Substitutions in an antibody Fv against a DUF427 domain-containing protein

The target is a DUF427 domain-containing protein from Actinomycetota: MVEAAFNGHVIARSGDILIVEGNHYFPPADVEARFLKRSWLKTLCPWKGIASYYTIEVSGATGRNAAWTYRHPSPLARRIKNHVAFSGDVRVVEV

The starting Fv, numbered sequentially along its heavy (HC) and light (LC) chains, is: VH: EVQLVQSGAEVKKPGSSVKVSCKASGGTFSNSYISWVRQAPGQGLEWMGAIIVFVDKTNYAQKFQGRVTITADESTSTAYMELSSLRSEDTAVYYCARFNIMEPMTFYWGQGTLVTVSS VL: NFMLTQPHSVSESPGKTVTISCTRSSGSIKDEDVQWYQQRPGSAPTTVIYEDDKRPSGVPDRFSGSIDSSSNSASLTISGLKTEDEADYYCQSIEFFSLSMIFGGGTKLTVL

Folding the sequences together gives this model.
């Protein structure tokens, strides 16, 4: 079981984590979507596709572009489609 | 239309190496996932390894780790597979197979290269 | 890695329908797309199904693919069998963590 926390709040919790290149990818159903605001930021991973970012807002704290997802990944990365990963500003721990 | 043309058949002695080429035409070579797959006489398809050209990322099947090297040359749109320390059981038809990582996973296959390892 | 298991051989008469199964040993068959290849004697494999159920241009619509989550399997179905369909058939998926192609053992289709 792995939890992601920001500003003292658990924003994702899952037993079905995928670890890719050191990042923990949470299934979308295990993420508290109410804390995630869509960002304009996109980045390109050559083998995963285009990452779309979220800004995390919890109890007055803001984690700008602190989460990302692949909505339309390359077929090589289909397994993580719509999973959410978090930047180092988010505490990700096994519990 | 993507086409893959492989180098010609080879006869090799045990203990030597072989390097098979796979020239791609049609499409963007840098977007390629290129696998090498072999087929011994009367047997099924056996994956050996692959390269993602754009990031120069290679992965090898455990069975071939240490004996196989896969490379790509973007200037010639050609991928290579080198297998060292050849044995008689390495006699097979060697295929390259490619899909564009930005498109649906539809693999196109080269014509195959027969490598015969004999004493 | 997971394994894909196919029957060694199947046979059926011209004009009939045959189904070739492809069972995944661990994880869900739905985790990765399934491709199907036809290989005629002396020839390279060619794709007849990609992304579970889609046909490349030029592949007859009598070839179809499907997924059955309850049996953790994929199937290739060939209706209206023709003698030219006699070939070996392979299923394939990607193993995500190694990005390797996983092939089934192959099925020899005989059209009697």
């Amino acid at each position: 079981m792995v939890e992601a926390a920001f500003n003292g709040h658990v924003i994702a919790r899952s037993g079905d984590i995928l670890i890719v290149e050191g990042n923990h990818y949470f299934p979308p159903a295990d993420v508290e979507a109410r804390f995630l605001k869509r960002s304009w930021l996109k980045t390109l991973c050559p083998w995963k596709g285009i990452a779309s970012y979220y800004t995390i807002e919890v109890s007055g704290a803001t984690g700008r572009n602190a989460a990302w997802t692949y909505r339309h990944p390359s077929p090589l990365a289909r397994r993580i489609k719509n999973h959410v990963a978090f930047s180092g500003d988010v505490r990700v721990v096994e519990v | 239309e993507v086409q893959l043309v492989q180098s010609g058949a080879e006869v090799k002695k045990p203990g030597s190496s072989v390097k098979v080429s796979c020239k791609a035409s049609g499409g963007t070579f840098s977007n390629s996932y290129i696998s090498w797959v072999r087929q011994a006489p009367g047997q099924g398809l056996e994956w050996m390894g692959a390269i993602i050209v754009f990031v120069d990322k290679t992965n090898y099947a455990q069975k071939f780790q240490g004996r196989v090297t896969i490379t790509a040359d973007e200037s010639t749109s050609t991928a290579y597979m080198e297998l060292s320390s050849l044995r008689s059981e390495d006699t097979a038809v060697y295929y390259c197979a490619r899909f564009n990582i930005m498109e649906p996973m539809t693999f196109y296959w080269g014509q195959g290269t027969l490598v015969t390892v004999s004493s | 890695n997971f394994m894909l298991t196919q029957p060694h051989s199947v046979s059926e008469s011209p004009g009939k329908t045959v189904t070739i199964s492809c069972t995944r040993s661990s994880g869900s068959i739905k985790d990765e797309d399934v491709q199907w290849y036809q290989q005629r004697p002396g020839s390279a494999p060619t794709t007849v199904i990609y992304e579970d159920d889609k046909r490349p241009s030029g592949v007859p619509d009598r070839f179809s693919g499907s997924i059955d989550s309850s049996s953790n399997s994929a199937s290739l179905t060939i209706s209206g069998l023709k003698t030219e369909d006699e070939a070996d058939y392979y299923c394939q998926s990607i193993e995500f963590f190694s990005l390797s192609m996983i092939f089934g053992g192959g099925t020899k289709l005989t059209v009697l």

All structures and effects on binding described here are inferred by computation, not observed in experiments.

1. The first round combines HC F99R and LC E32W. HC F99, in CDR-H3, rests against target P75 and L76, while LC E32, in CDR-L1, only grazes target R78 and R79. Predicted binding is greatly reduced, and the starting design remains the parent. The variant cannot be placed reliably on the target. Putting a charge against nonpolar residues may be costly, but the two substitutions are not tested separately.

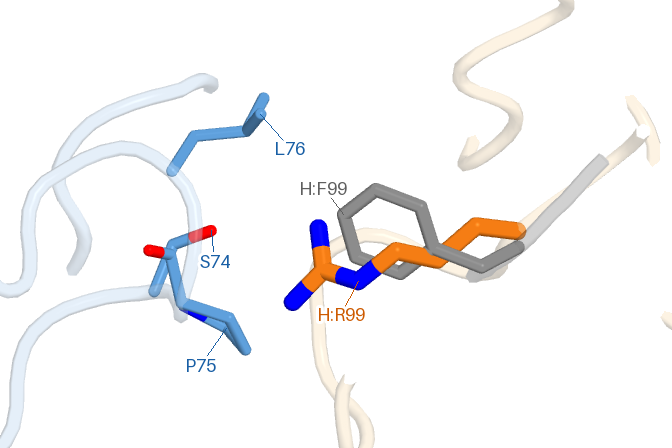
HC F99R is overlaid on the parent's pose near target S74, P75 and L76, with the old side chain gray, the new one orange and target residues blue. In every panel, a dashed line is a polar contact in that particular model; the text counts only contacts that most of the models share.

2. HC E103Y replaces a CDR-H3 residue that brushes target P75, and LC D33Y replaces a CDR-L1 residue salt-bridged to target R78. The pair is predicted to improve binding, and both enter the parent. HC Y103 remains peripheral, whereas LC Y33 lies against target P75 and R78. LC D52 takes over the salt bridge and HC M105 reaches target L76, although backbone hydrogen bonds from LC K30 and D31 to target R78 are lost. The ring at LC 33 plausibly adds useful packing, but this round cannot divide the credit.

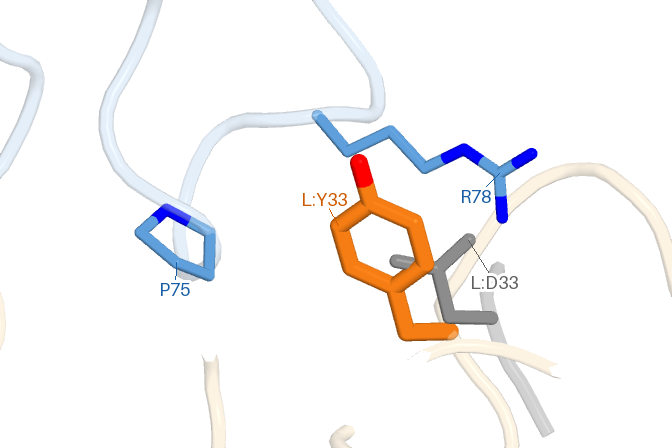
LC D33Y is shown with target P75 and R78.

3. LC I94L alters a CDR-L3 residue that touches target L76. The variant is expected to be a weaker binder and is set aside. Leucine keeps that contact, and HC I52 also reaches target L76, so the contacts do not explain the loss.

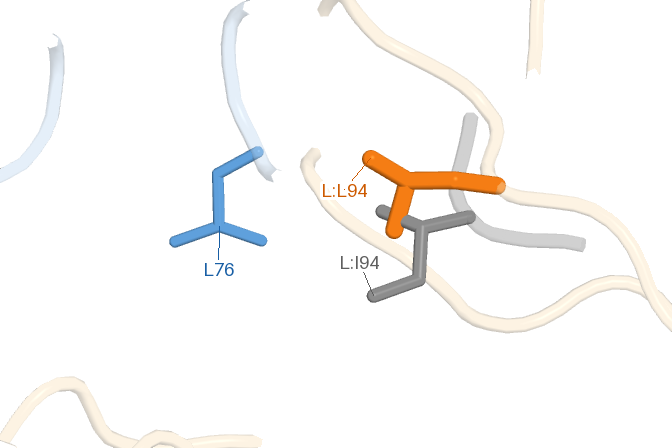
LC I94L is shown beside target L76.

4. LC Y33T exchanges the ring spanning target P75 and R78 for a short polar side chain. This is predicted to weaken binding, and the parent keeps tyrosine. Threonine reaches only target R78, and HC M105 loses target L76. The position appears to need enough bulk to cover the proline as well as the arginine.

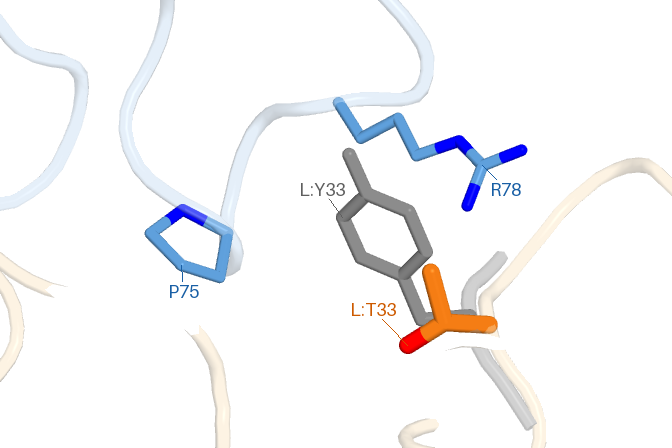
LC Y33T is shown with target P75 and R78.

5. This round pairs HC I101L with LC F96Y. HC I101, in CDR-H3, touches target L76, and LC F96, in CDR-L3, nestles among target V20, W47, L76, A77, R79 and I80. Predicted binding is reduced, and neither is kept. HC L101 adds contact with target W47, but LC Y96 shifts to target L18, V20 and R79. Its hydroxyl may be poorly accommodated in the largely nonpolar pocket, though the HC substitution could also contribute.

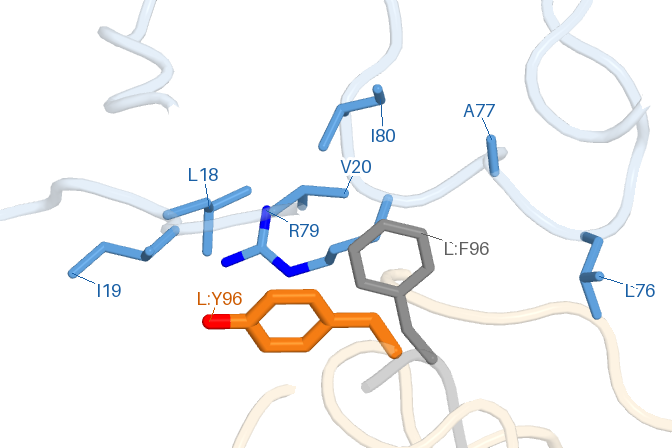
LC F96Y is shown among target L18, V20, L76, A77, R79 and I80.

6. LC L99G removes a CDR-L3 side chain that leans on target W47 and L76. The substitution is predicted to be harmful and is dropped. Glycine makes no lasting contact with the target. Either lost packing or a more flexible loop could be responsible.

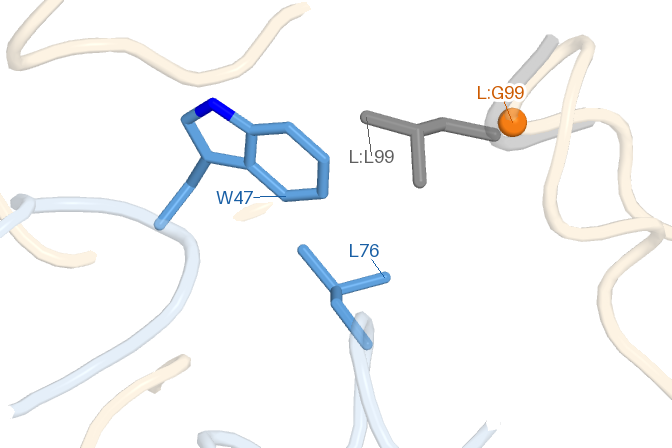
LC L99G is shown with target W47 and L76.

7. HC F54I replaces a CDR-H2 ring that sits against target P46. Predicted binding is improved, and the variant becomes the parent. Isoleucine preserves the contact, while HC I52 gains target L76 and HC I101 gains target W47. The smaller side chain may let neighboring residues settle closer to this hydrophobic surface.

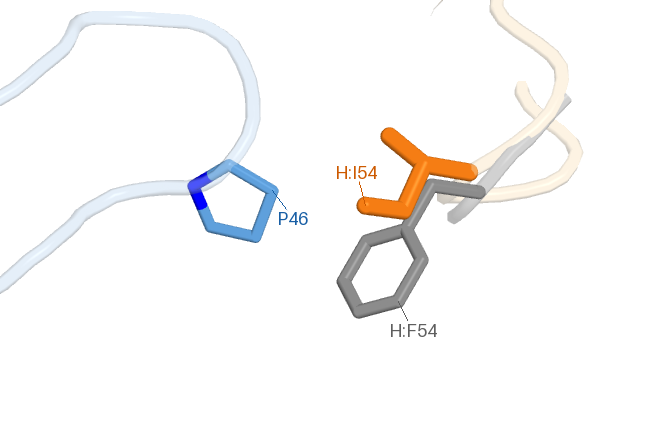
HC F54I is shown beside target P46.

8. LC L99A shortens the leucine touching target W47 and L76 to a methyl group. Predicted binding is essentially unchanged, and the parent stands. Like glycine, alanine has no persistent target contact. The leucine's packing therefore seems dispensable, and round 6 may instead reflect glycine's flexibility, although the two rounds have different parents.

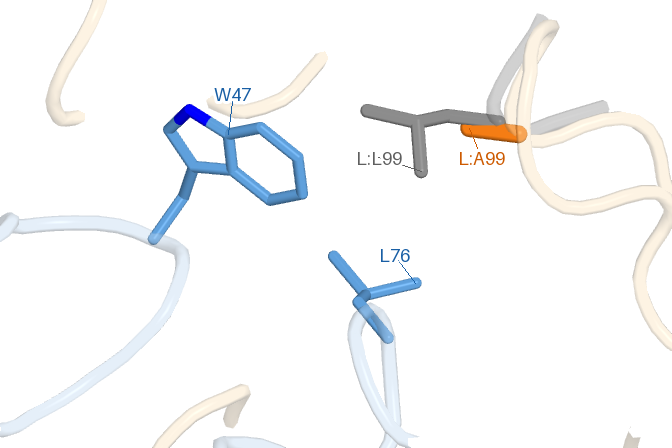
LC L99A is shown with target W47 and L76.

9. LC Y33F removes the hydroxyl from the ring on target P75 and R78, while LC I94L again alters a contact with target L76. Together they are predicted to impair binding and are not retained. LC L94 still meets target L76, but LC F33 loses target P75, and the salt bridge from LC D52 to target R78 disappears. The hydroxyl may help position the ring, yet LC I94L, unfavorable alone in round 3, could account for the outcome.

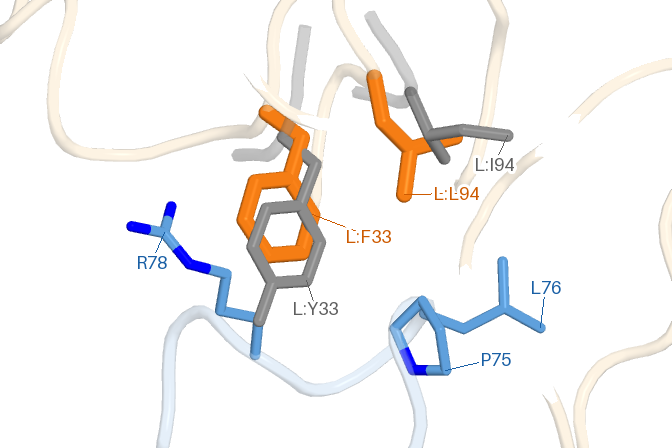
LC Y33F and LC I94L are shown with target P75, L76 and R78.

10. HC M105I changes a CDR-H3 residue lying across target P75 and L76, and LC D52E lengthens the CDR-L2 partner of target R78. A weaker binder is expected, so the parent is kept. The salt bridge survives, but HC I105 reaches only target P75. HC Y33 and I52 also lose target L76, and HC F99 loses target P75. A branched residue may fit here less well than flexible methionine, though a cost from the glutamate cannot be excluded.

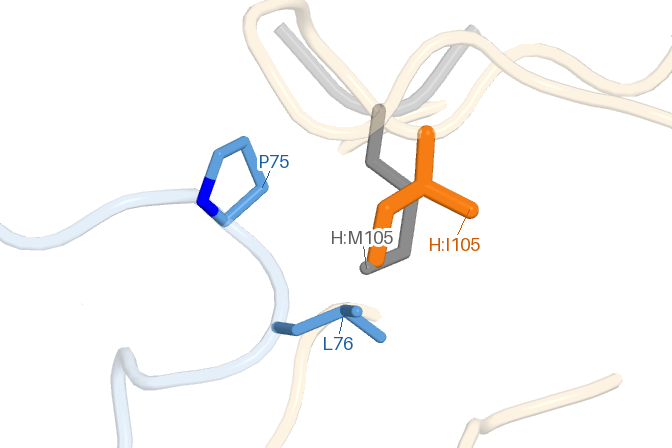
HC M105I is shown with target P75 and L76.

11. LC D31Y replaces a CDR-L1 aspartate that lies against target R79 and forms a salt bridge with it. The substitution is predicted to strengthen binding and is carried forward. Tyrosine keeps the contact without the charge pairing, and other contacts are unaltered. A broad ring against arginine may be worth more than a salt bridge, whose partners must shed water to meet.

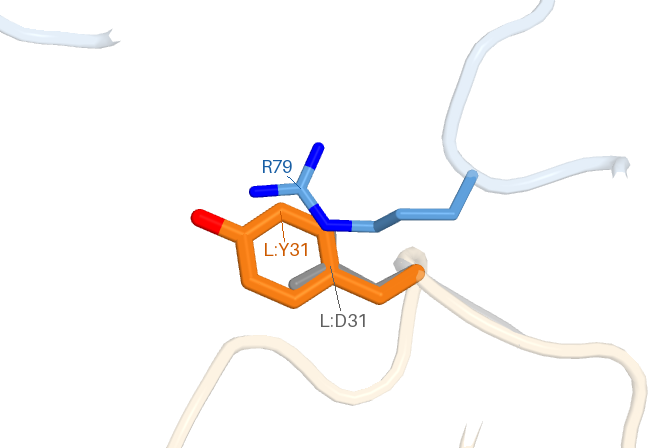
LC D31Y is shown beside target R79.

12. HC M102W enlarges a CDR-H3 residue that skims target L44 and P46, and LC Y31D returns the ring on target R79 to aspartate. Predicted binding is reduced, and both are discarded. Tryptophan spreads over target P46, W47, K48, G49 and S74, and the salt bridge returns, but HC I101 loses its backbone hydrogen bond to target S74. Undoing round 11 probably carries a cost that the wider tryptophan contact does not repay.

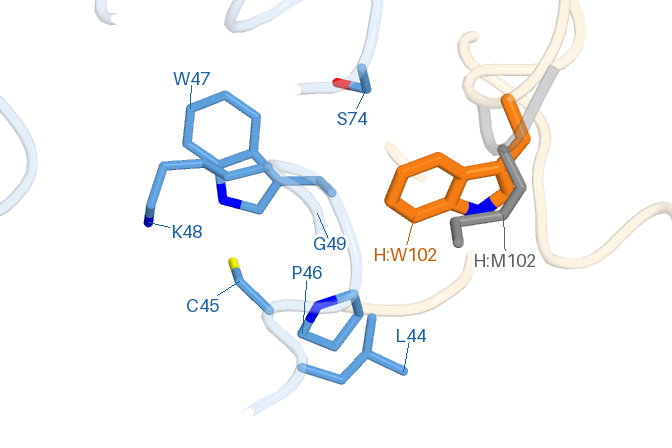
HC M102W is shown with target L44 through G49 and S74.

13. LC Y31E puts glutamate in place of the tyrosine on target R79. This is predicted to impair binding, and tyrosine stays. Glutamate forms a salt bridge with that arginine, while LC I94 and F96 lose contact with target L76. Both acidic residues now rank below tyrosine, suggesting that ring packing matters more here than complementary charge.

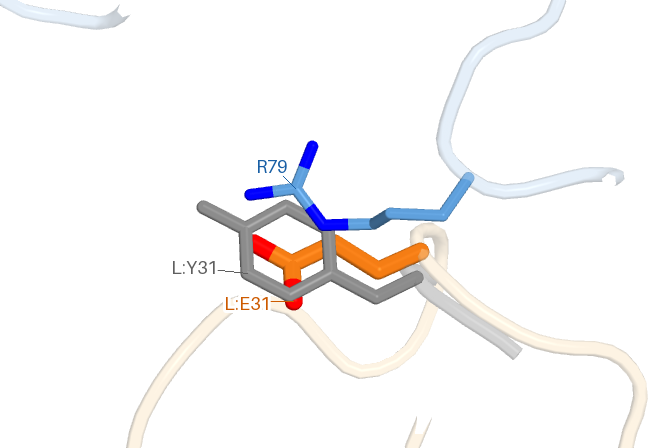
LC Y31E is shown beside target R79.

14. HC I101V trims a residue that touches target W47 and L76 and makes a backbone hydrogen bond to target S74. The substitution is predicted to be harmless but offers no clear gain, so the parent stands. Valine gives up target W47 and keeps the other interactions, which are probably the more important ones at this position.

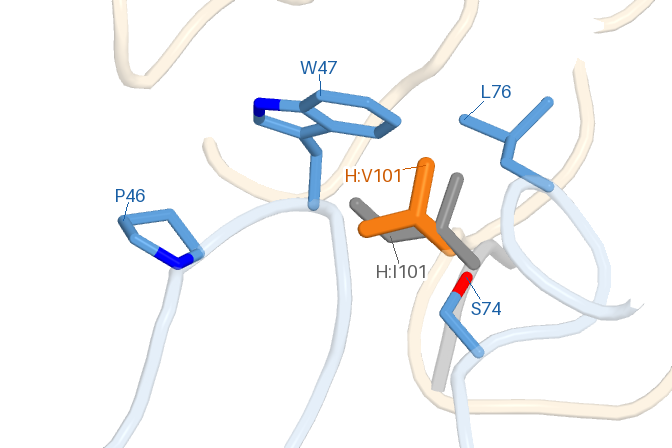
HC I101V is shown with target P46, W47, S74 and L76.

15. LC F96N places a small amide where the ring sits among target V20, W47, L76, A77, R79 and I80. The variant is expected to be a much weaker binder and is rejected. Asparagine touches target L76 and hydrogen-bonds to the backbone of target L76 and R79, while LC F97 gains target V20 and R79. These interactions apparently cannot replace a hydrophobic ring filling the pocket.

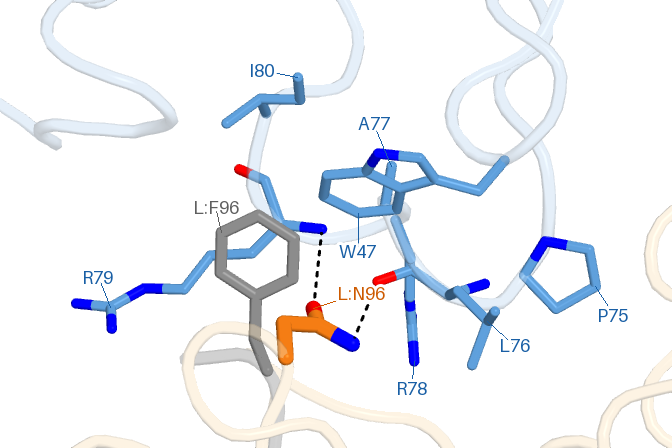
LC F96N is shown with target W47 and P75 through I80.

16. LC Y31D, at the contact with target R79, is combined with LC E95D, at a CDR-L3 position with no stable target contact. The pair is predicted to weaken binding and is not adopted. LC D31 regains its salt bridge, LC D95 remains unengaged, and LC I94 and L99 lose target L76. Losing the tyrosine may suffice to explain the result, leaving the effect of LC E95D unresolved.

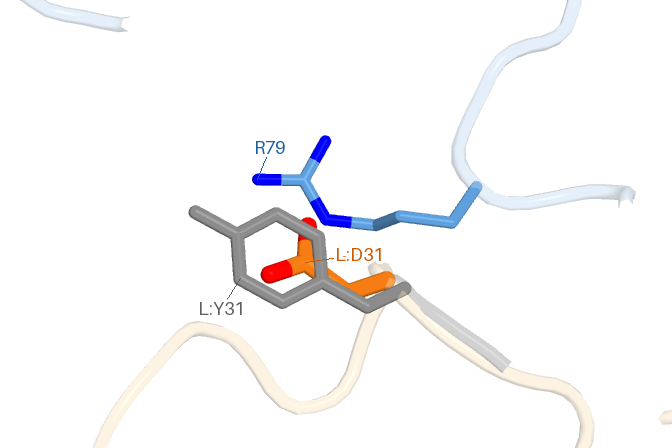
LC Y31D is shown beside target R79.

17. LC Y33D replaces the ring on target P75 and R78, and LC L99V shortens the leucine on target W47 and L76. Predicted binding is sharply reduced, and the parent is retained. Aspartate forms a salt bridge with target R78 but misses P75, valine touches only target L76, and LC F96 loses target W47. Rounds 4 and 8 point to the lost tyrosine as the likelier cause, although valine's branching could add to it.

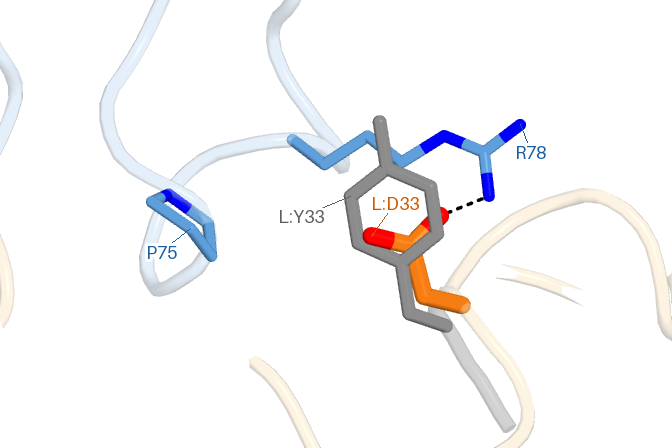
LC Y33D is shown with target P75 and R78.

The best design is that of round 11, carrying HC F54I, HC E103Y, LC D31Y and LC D33Y. Its interface is modelled with confidence, and its predicted binding is greatly improved over the start.

Its sequence is: VH: EVQLVQSGAEVKKPGSSVKVSCKASGGTFSNSYISWVRQAPGQGLEWMGAIIVIVDKTNYAQKFQGRVTITADESTSTAYMELSSLRSEDTAVYYCARFNIMYPMTFYWGQGTLVTVSS VL: NFMLTQPHSVSESPGKTVTISCTRSSGSIKYEYVQWYQQRPGSAPTTVIYEDDKRPSGVPDRFSGSIDSSSNSASLTISGLKTEDEADYYCQSIEFFSLSMIFGGGTKLTVL

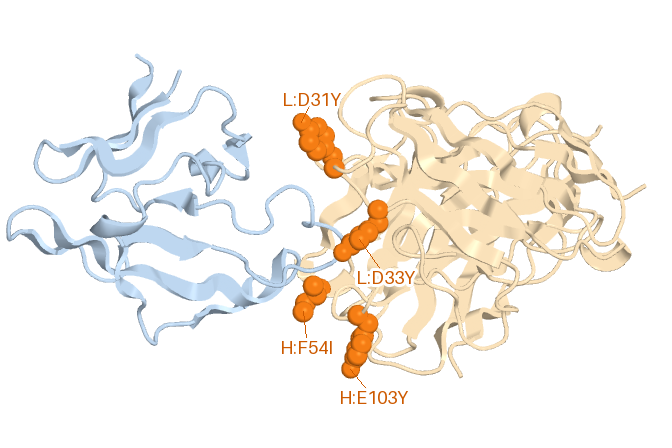
The final complex is shown with the target pale blue, the binder pale orange and side chains that differ from the start as orange spheres.

The predictions favor a binder that surrounds target P75 and L76 with nonpolar and aromatic side chains, including HC F99, HC M105 and LC I94, and fills the adjoining pocket with phenylalanine at LC 96. Isoleucine or valine serves at HC 101, which also makes a backbone hydrogen bond to target S74, and isoleucine is preferred to phenylalanine at HC 54, against target P46. At target R78 and R79, the predictions favor tyrosines at LC 33 and LC 31 over acidic residues, with LC D52 supplying a salt bridge to R78. They disfavor asparagine at LC 96, threonine at LC 33, leucine at LC 94 and glycine at LC 99, where alanine is tolerated. Paired substitutions also suggest, less firmly, avoiding arginine at HC 99, isoleucine at HC 105 and tyrosine at LC 96.